Client: What stands out at this site on the target, a pyridoxamine 5'-phosphate oxidase N-terminal domain-containing protein?

Consultant: An arginine on a loop, beside a stretch of surface rich in aromatic rings.

Client: The target sequence is: MNKNLRKLIKEYLQEAKMMQLATSLDNMPWICNVWFAADSDLNIYWFSSTTRKHSKDILKNPNVAAAIVLPQSPKDTPRGIQLKGTAKVLDDQKDVDKAIAVYKYRIFPMETIEKFMKDPEFPHKFYKIKPSQIVLFDGVNFPEKWRQELNL

The starting design, a 94-residue minibinder, is: SREARIQKLHDTVFLAVQHLLIGDDDGSESVETLARAVKNVINGVKEHLAANGEEPLTAADLEEARRGIKAKAVEKNVYQPERFLEIVDRAFGV

In silico complex, binder last:
């Protein structure tokens, strides 16, 4: 079950490109949209300026949640991911190089990534979620129990 | 080709503006700040083309890309359309 579940989660994370990221500060939740990419260990990366609210929230509170859904209607069998975990900004070059390798051909070419990273007023950095739990909703592969949990 | 170089600039800038506006979910960033970031992205495309030995984009090529980006933004009804269009114009120096 877990090997099939992990494989299905990986497939969904490769198909989807946008994530609804929830952050929290002072018991006040926030939600935003980010383009993301996932690695083979199900870590999730995105690229944002350090000046953004969600970036500032993460520095003070690394606890995050996210939802990832593709277009669907009420008549469809539900498909989607919910997750929770911890997020951090990546500063170590080895971590940054891995994030670039995972991210660069999904959203932006390298020359654009470089310009955003070097912007003096609006510097972008890579961020990473290490999920502690991923929930897959998949009524096609799990018709008797649509909700499946992967604890990491 | 000229068309491919214009298309590369068009697609890169469109995605850059979309990225910046989607991530500015509380609207706190000024158009001026975002446009300067996009101008840097335009320069990155120019530098990339030069590094690969490609012909530079002319002023007419830049104008064609700018107009194409704006036309697509209107057609697709992009997020924050007034800010999108203003960012594009400022980034191209209009």
């Amino acid at each position: 079950m877990n090997k099939n579940l992990r494989k299905l989660i990986k497939e969904y994370l490769q198909e989807a490109k946008m994530m609804q990221l929830a952050t929290s500060l002072d018991n006040m939740p926030w939600i935003c949209n980010v383009w993301f990419a996932a690695d083979s260990d199900l870590n999730i990366y995105w690229f944002s300026s350090t000046t953004r609210k969600h970036s500032k929230d993460i520095l003070k509170n690394p606890n995050v949640a996210a939802a990832i859904v593709l277009p669907q209607s009420p008549k469809d069998t539900p498909r989607g991911i919910q997750l929770k975990g911890t997020a951090k900004v990546l500063d170590d070059q080895k971590d940054v190089d891995k994030a670039i390798a995972v991210y660069k051909y999904r959203i932006f070419p390298m020359e654009t990534i470089e310009k955003f990273m070097k912007d003096p007023e609006f510097p972008h950095k890579f961020y990473k979620i290490k999920p502690s739990q991923i929930v897959l909703f998949d009524g096609v592969n799990f018709p008797e129990k649509w909700r499946q949990e992967l604890n990491l | 080709s000229r068309e491919a170089r214009i298309q590369k600039l068009h697609d890169t800038v469109f995605l850059a503006v979309q990225h910046l506006l989607i991530g500015d979910d509380d609207g706190s960033e000024s158009v001026e700040t975002l446009a300067r970031a996009v101008k840097n992205v335009i320069n990155g495309v120019k530098e990339h083309l030069a590094a690969n030995g490609e012909e530079p984009l002319t002023a007419a090529d830049l104008e064609e890309a700018r107009r194409g980006i704006k036309a697509k933004a209107v057609e697709k009804n992009v997020y924050q359309p007034e800010r999108f269009l203003e960012i594009v114009d400022r980034a191209f120096g209009v």

Consultant: All the structures and effects we discuss are computed by structure prediction, not measured. Each mutant is compared with the reference, the best design so far.

Client: In the binder's first helix, Ile22 rests on the target's Asn33 and Trp35. With leucine in place of Ile22, how would it fare?

Consultant: Likely on par with the reference. Leucine keeps both contacts and also reaches the target's Met18 and Val34, for no net gain. Either branched hydrocarbon seems to suit this patch.

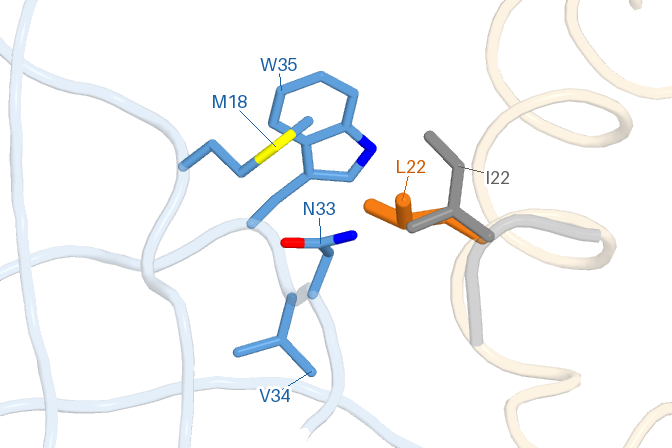
Leucine in place of Ile22 by the target's Met18, Asn33 and Trp35, with the old side chain gray, the new one orange and target residues blue. Dashes in these pictures mark polar contacts in a single prediction; a bond that most other predictions lack is treated as absent in the text.

Client: Nearby, the binder's His19 lies against the target's Phe108, Phe116 and His124, hydrogen bonding to the last. Is binding lower or higher with threonine in place of His19?

Consultant: Essentially the same, as predicted. Threonine keeps Phe108 and trades the other two for packing and a hydrogen bond with the target's Trp35, which may compensate.

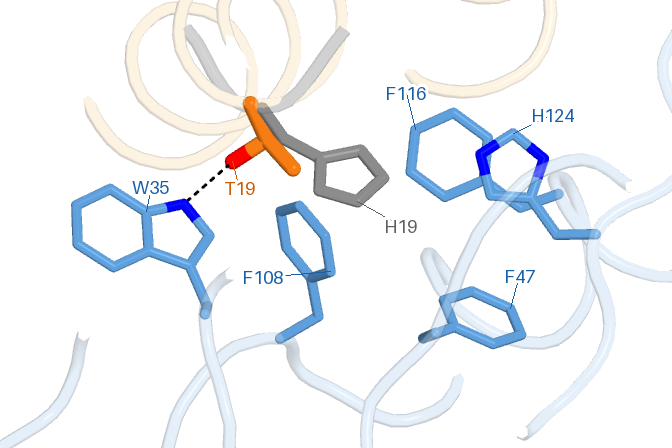
Threonine in place of His19, with the target's Trp35, Phe108, Phe116 and His124.

Client: Glu47, in the binder's second helix, forms a salt bridge with the target's Lys115. True or false: serine in place of Glu47 weakens binding.

Consultant: True, it is predicted to bind less well. Serine finds no lasting partner, probably being too short and lacking the charge to hold the lysine.

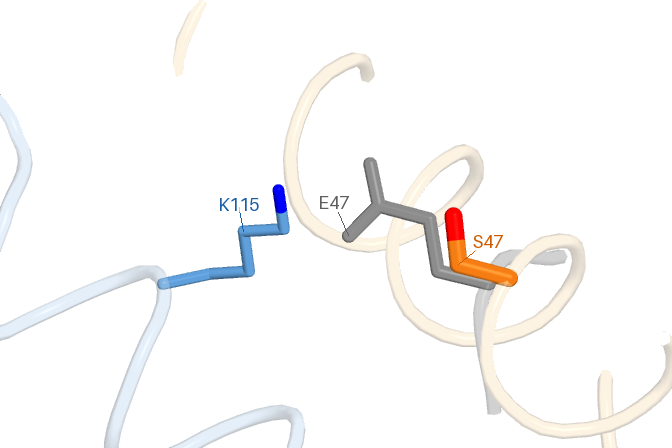
Serine in place of Glu47, with the target's Lys115.

Client: In that helix, the binder's Gly44 just grazes the target's Glu111 and Lys115. Which way does binding move with methionine in place of Gly44?

Consultant: Sharply downward, in the prediction. Methionine presses on the target's Glu111, Thr112 and Lys115, but the binder's Lys8 loses its salt bridge to Glu111, and its Ala16 and Val41 lose packing. The added bulk may wedge the helices off the target.

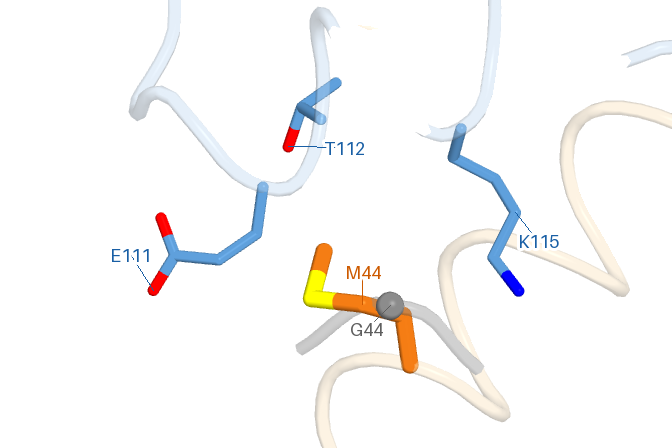
Methionine in place of Gly44, with the target's Glu111, Thr112 and Lys115.

Client: The binder's Leu15, in the first helix, leans on the target's Phe108. How does proline in place of Leu15 stack up against the reference?

Consultant: Roughly level in predicted binding. Proline hardly reaches the ring, suggesting that leucine's contact adds little. Proline usually strains a helix, but no net penalty shows here.

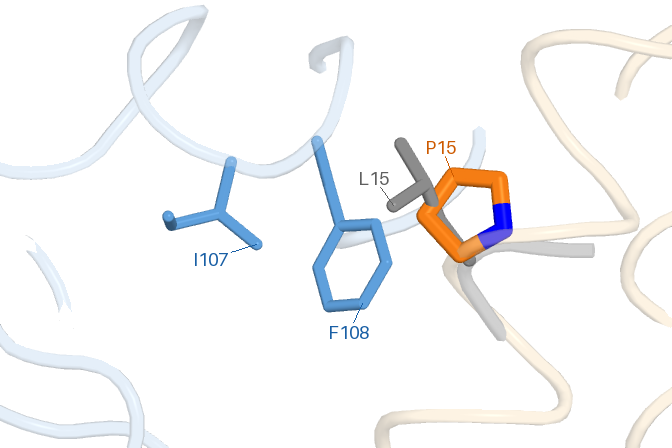
Proline in place of Leu15, with the target's Ile107 and Phe108.

Client: In the loop between the binder's helices, Asp24 lies against the target's Arg52 in a salt bridge. How would isoleucine in place of Asp24 fare?

Consultant: Likely on par with the reference. Isoleucine only brushes the arginine, while the binder's Asp25 gains packing and a backbone hydrogen bond with the target's Lys53. That may offset the lost charge pair.

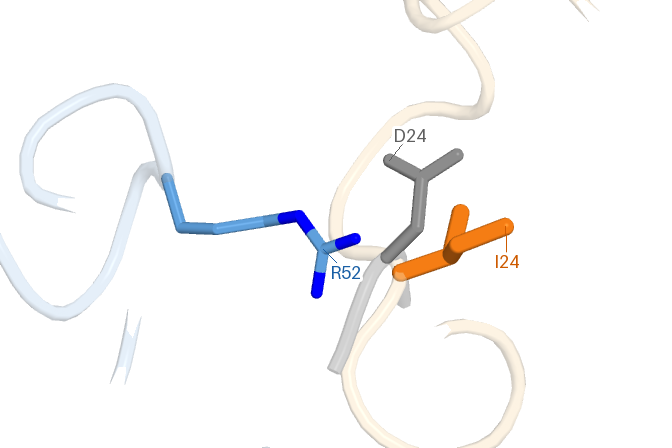
Isoleucine in place of Asp24, with the target's Arg52.

Client: Back to the binder's leucine on the target's Phe108. Is binding lower or higher with histidine in place of Leu15?

Consultant: Neither; the predicted binding is about the same. Histidine makes only glancing contact with Phe108, so again that packing looks dispensable.

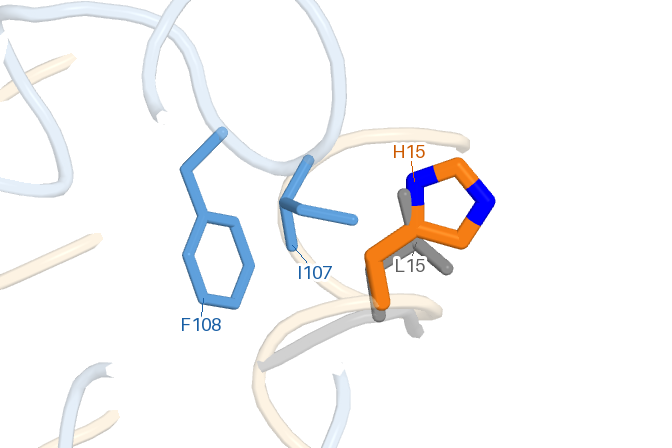
Histidine in place of Leu15, with the target's Ile107 and Phe108.

Client: At the same spot by the target's Phe108, true or false: with alanine in place of Leu15, the binder falls short of the reference.

Consultant: False; it is predicted to bind better, and becomes the reference. Alanine still touches Phe108, though the binder's Ile22 leaves the target's Asn33 and its Asp24 loses the salt bridge. The contacts don't explain the gain; perhaps a small, helix-friendly residue fits more easily.

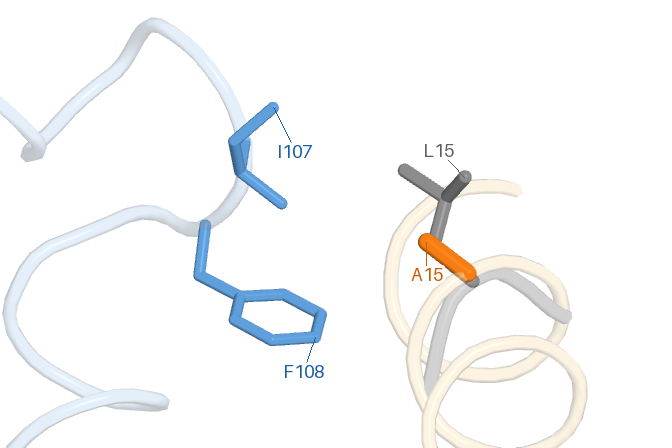
Alanine in place of Leu15, with the target's Ile107 and Phe108.

Client: Leu34, in the binder's second helix, sits against the target's Phe122. Which way does binding go with glutamate in place of Leu34?

Consultant: Upward, by the prediction, so this swap joins Ala15 in the reference. Glutamate itself holds nothing steadily. Elsewhere, the binder's Ile22 meets the target's Met18 and Asn33, and its Asp24 regains Arg52, while its Glu29 lets go of Thr51 and Arg52. The benefit may be indirect, through how the binder settles.

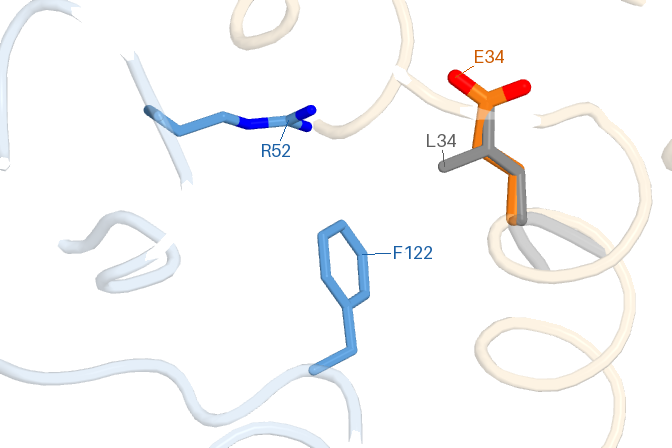
Glutamate in place of Leu34, with the target's Arg52 and Phe122.

Client: Further along, the binder's Arg36 forms salt bridges with the target's Asp119 and Glu121. How does glutamate in place of Arg36 compare?

Consultant: It is predicted to fall behind the reference. Both bridges go, with no stable contact replacing them. A negative charge is presumably unwelcome beside this acidic loop.

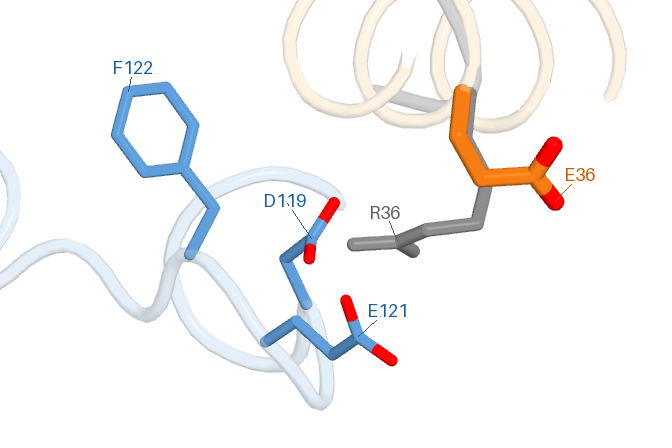
Glutamate in place of Arg36, with the target's Asp119, Glu121 and Phe122.

Client: The binder's Leu20, in the first helix, nestles against the target's Phe116 and Phe122, and its backbone hydrogen bonds to Arg52. How would glutamate in place of Leu20 fare?

Consultant: Likely worse than the reference. Glutamate gains a salt bridge to the target's Arg52 and a hydrogen bond to His124, but loses Phe122, and the binder's His19 comes away from Phe116 and His124. The new polar bonds probably cannot repay putting a charge among aromatic rings.

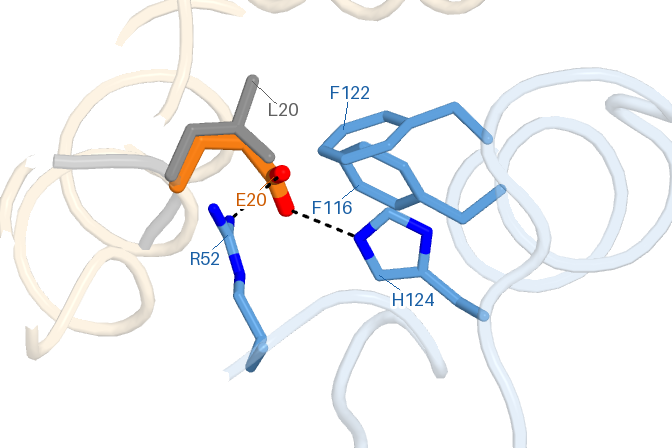
Glutamate in place of Leu20, with the target's Arg52, Phe116, Phe122 and His124.

Client: Return to the binder's arginine that bridges the target's Asp119 and Glu121. Is binding lower or higher with methionine in place of Arg36?

Consultant: Lower, as modelled. Methionine is long but neutral, and keeps no firm contact. Since it suffers without reversing the charge, the positive charge itself seems to matter.

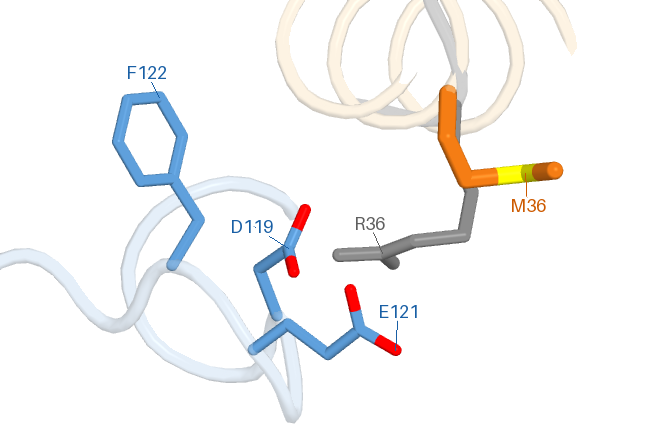
Methionine in place of Arg36, with the target's Asp119, Glu121 and Phe122.

Client: The binder's His19 now touches the target's Phe47, Phe108, Phe116 and His124, still hydrogen bonding to His124. True or false: phenylalanine in place of His19 costs binding.

Consultant: False; predicted binding improves, and the reference takes on Phe19 too. It keeps the same neighbors without the hydrogen bond, while the binder's Ala15 slips off Phe108. A nonpolar ring probably suits this aromatic pocket better than a polar one.

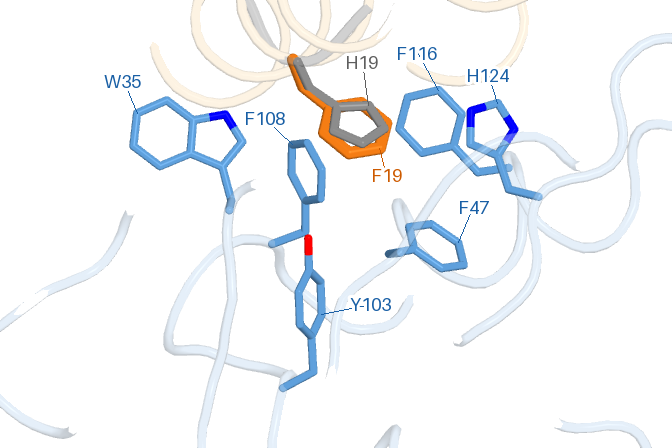
Phenylalanine in place of His19, with the target's Phe47, Phe108, Phe116 and His124.

Client: The binder's Gly44 still skims the target's Glu111 and Lys115. Which way does binding move with glutamate in place of Gly44?

Consultant: Steeply downward, in the prediction. Glutamate lies against both but forms no salt bridge with the lysine, and the binder's Thr12 loses the target's Thr112. As with methionine, crowding is the likely cause.

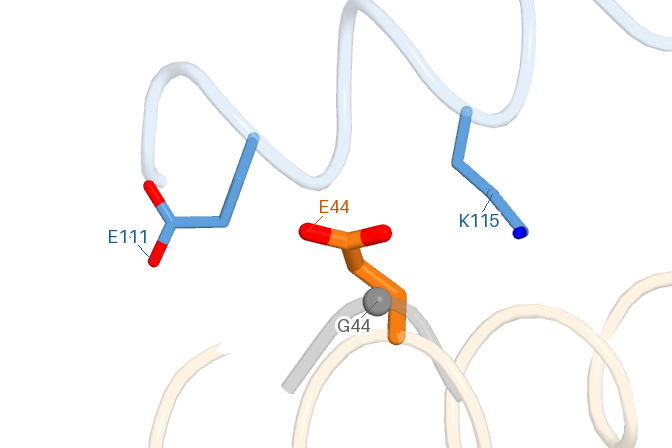
Glutamate in place of Gly44, with the target's Glu111 and Lys115.

Client: In the binder's loop, Asp25 touches the target's Trp30, Cys32, Lys53 and His54, hydrogen bonding to Trp30, His54 and the backbone of Lys53 and His54. How does asparagine in place of Asp25 stack up?

Consultant: Behind the reference in predicted binding. Asparagine leaves that network for the target's Arg52. The binder's Asp24 moves onto Trp30 and Cys32, and its Ile22 loses Asn33 and Trp35. This cluster of hydrogen bond donors seems to need a carboxylate, which accepts through both oxygens.

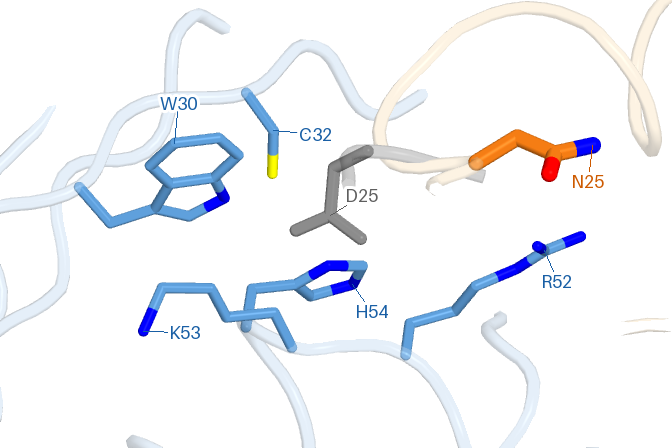
Asparagine in place of Asp25, with the target's Trp30, Cys32, Arg52, Lys53 and His54.

Client: Next door, the binder's Asp24 pairs with the target's Arg52. How would glutamate in place of Asp24 fare?

Consultant: Likely worse than the reference. Despite keeping the charge, glutamate scarcely meets the arginine, which the binder's Asp25 now touches. Isoleucine lost that bridge without penalty in an earlier design, so the cost may come from the longer side chain unsettling the present loop.

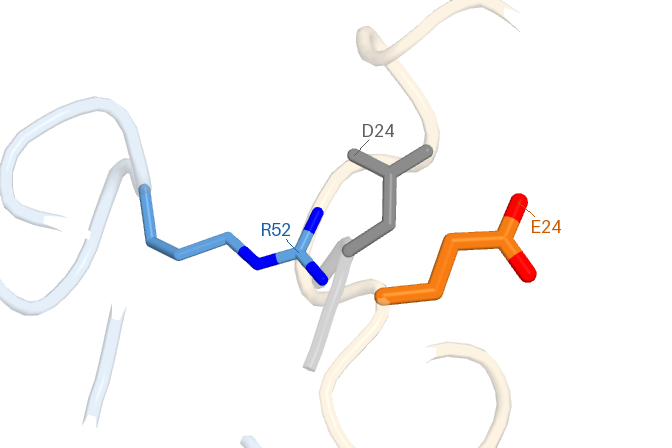
Glutamate in place of Asp24, with the target's Arg52.

Client: Again, the binder's glycine sits just off the target's Glu111 and Lys115. Is binding lower or higher with arginine in place of Gly44?

Consultant: Much lower, as computed. Arginine contacts both and forms a salt bridge with the target's Glu114, but the binder's Glu47 loses Lys115 and its Thr12 loses Thr112. Neutral, negative and positive side chains all do badly here, which points to lack of room.

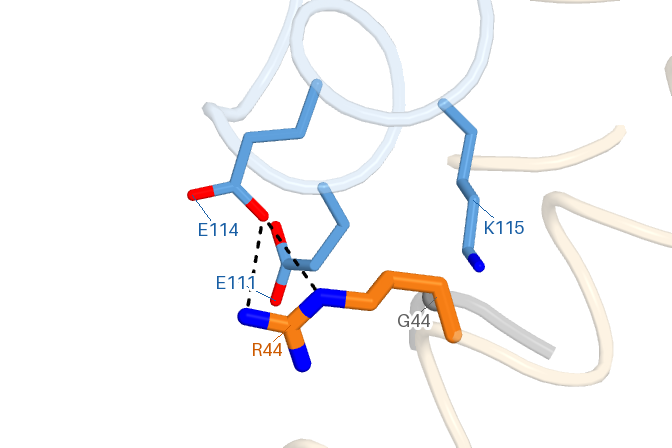
Arginine in place of Gly44, with the target's Glu111, Glu114 and Lys115.

Client: Asp26, in the binder's loop, rests on the target's Trp30 and Lys53. True or false: proline in place of Asp26 weakens binding.

Consultant: True, it is expected to bind less well. Proline stays clear of the target, while the binder's Asp24 loses Arg52 and its Ile22 loses Met18. The rigid ring may bend the loop out of position.

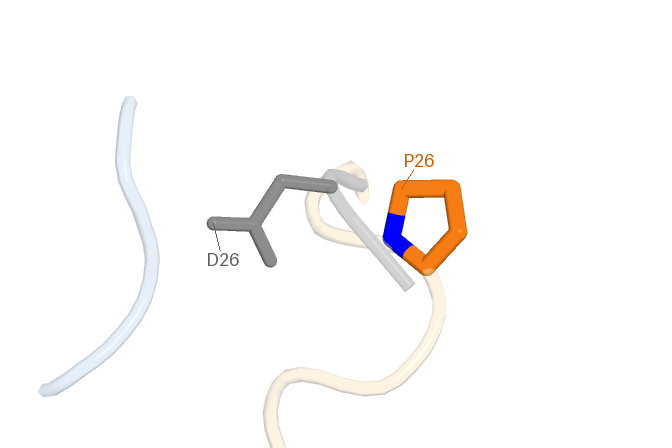
Proline in place of Asp26, with the old binder laid onto the new pose and no target residue close enough to draw.

Client: Which design comes out best overall?

Consultant: The one with Ala15, Phe19 and Glu34. Its predicted binding is far better than the start's, and its modelled interface is confident. The sequence is: SREARIQKLHDTVFAAVQFLLIGDDDGSESVETEARAVKNVINGVKEHLAANGEEPLTAADLEEARRGIKAKAVEKNVYQPERFLEIVDRAFGV

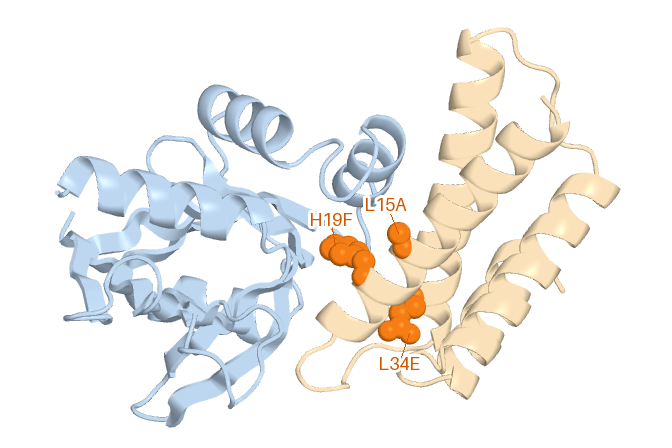
The final complex, with the target pale blue, the binder pale orange and the side chains that differ from the start as orange spheres.

Client: So what does this target want from a binder?

Consultant: The predictions favor a nonpolar center: phenylalanine at binder position 19 among the target's Phe47, Phe108, Phe116 and His124, and leucine at 20 against Phe116 and Phe122. Isoleucine or leucine serves at 22, by the target's Trp35. Alanine is preferred at 15 and glutamate at 34, though neither holds the target directly in the final model.

Around that center, they favor matched charges: the binder's Arg36 for the target's Asp119 and Glu121, and its Glu47 for Lys115. In the binder's loop they favor aspartates, with Asp25 in the network around the target's Trp30, Lys53 and His54, Asp26 beside it, and, less decisively, Asp24 at Arg52.

They argue against a negative charge at binder position 20, losing the charge at 25, 36 or 47, glutamate at 24 and proline at 26. Above all, they favor keeping glycine at 44, where the target's helix seems to leave no room for a long side chain.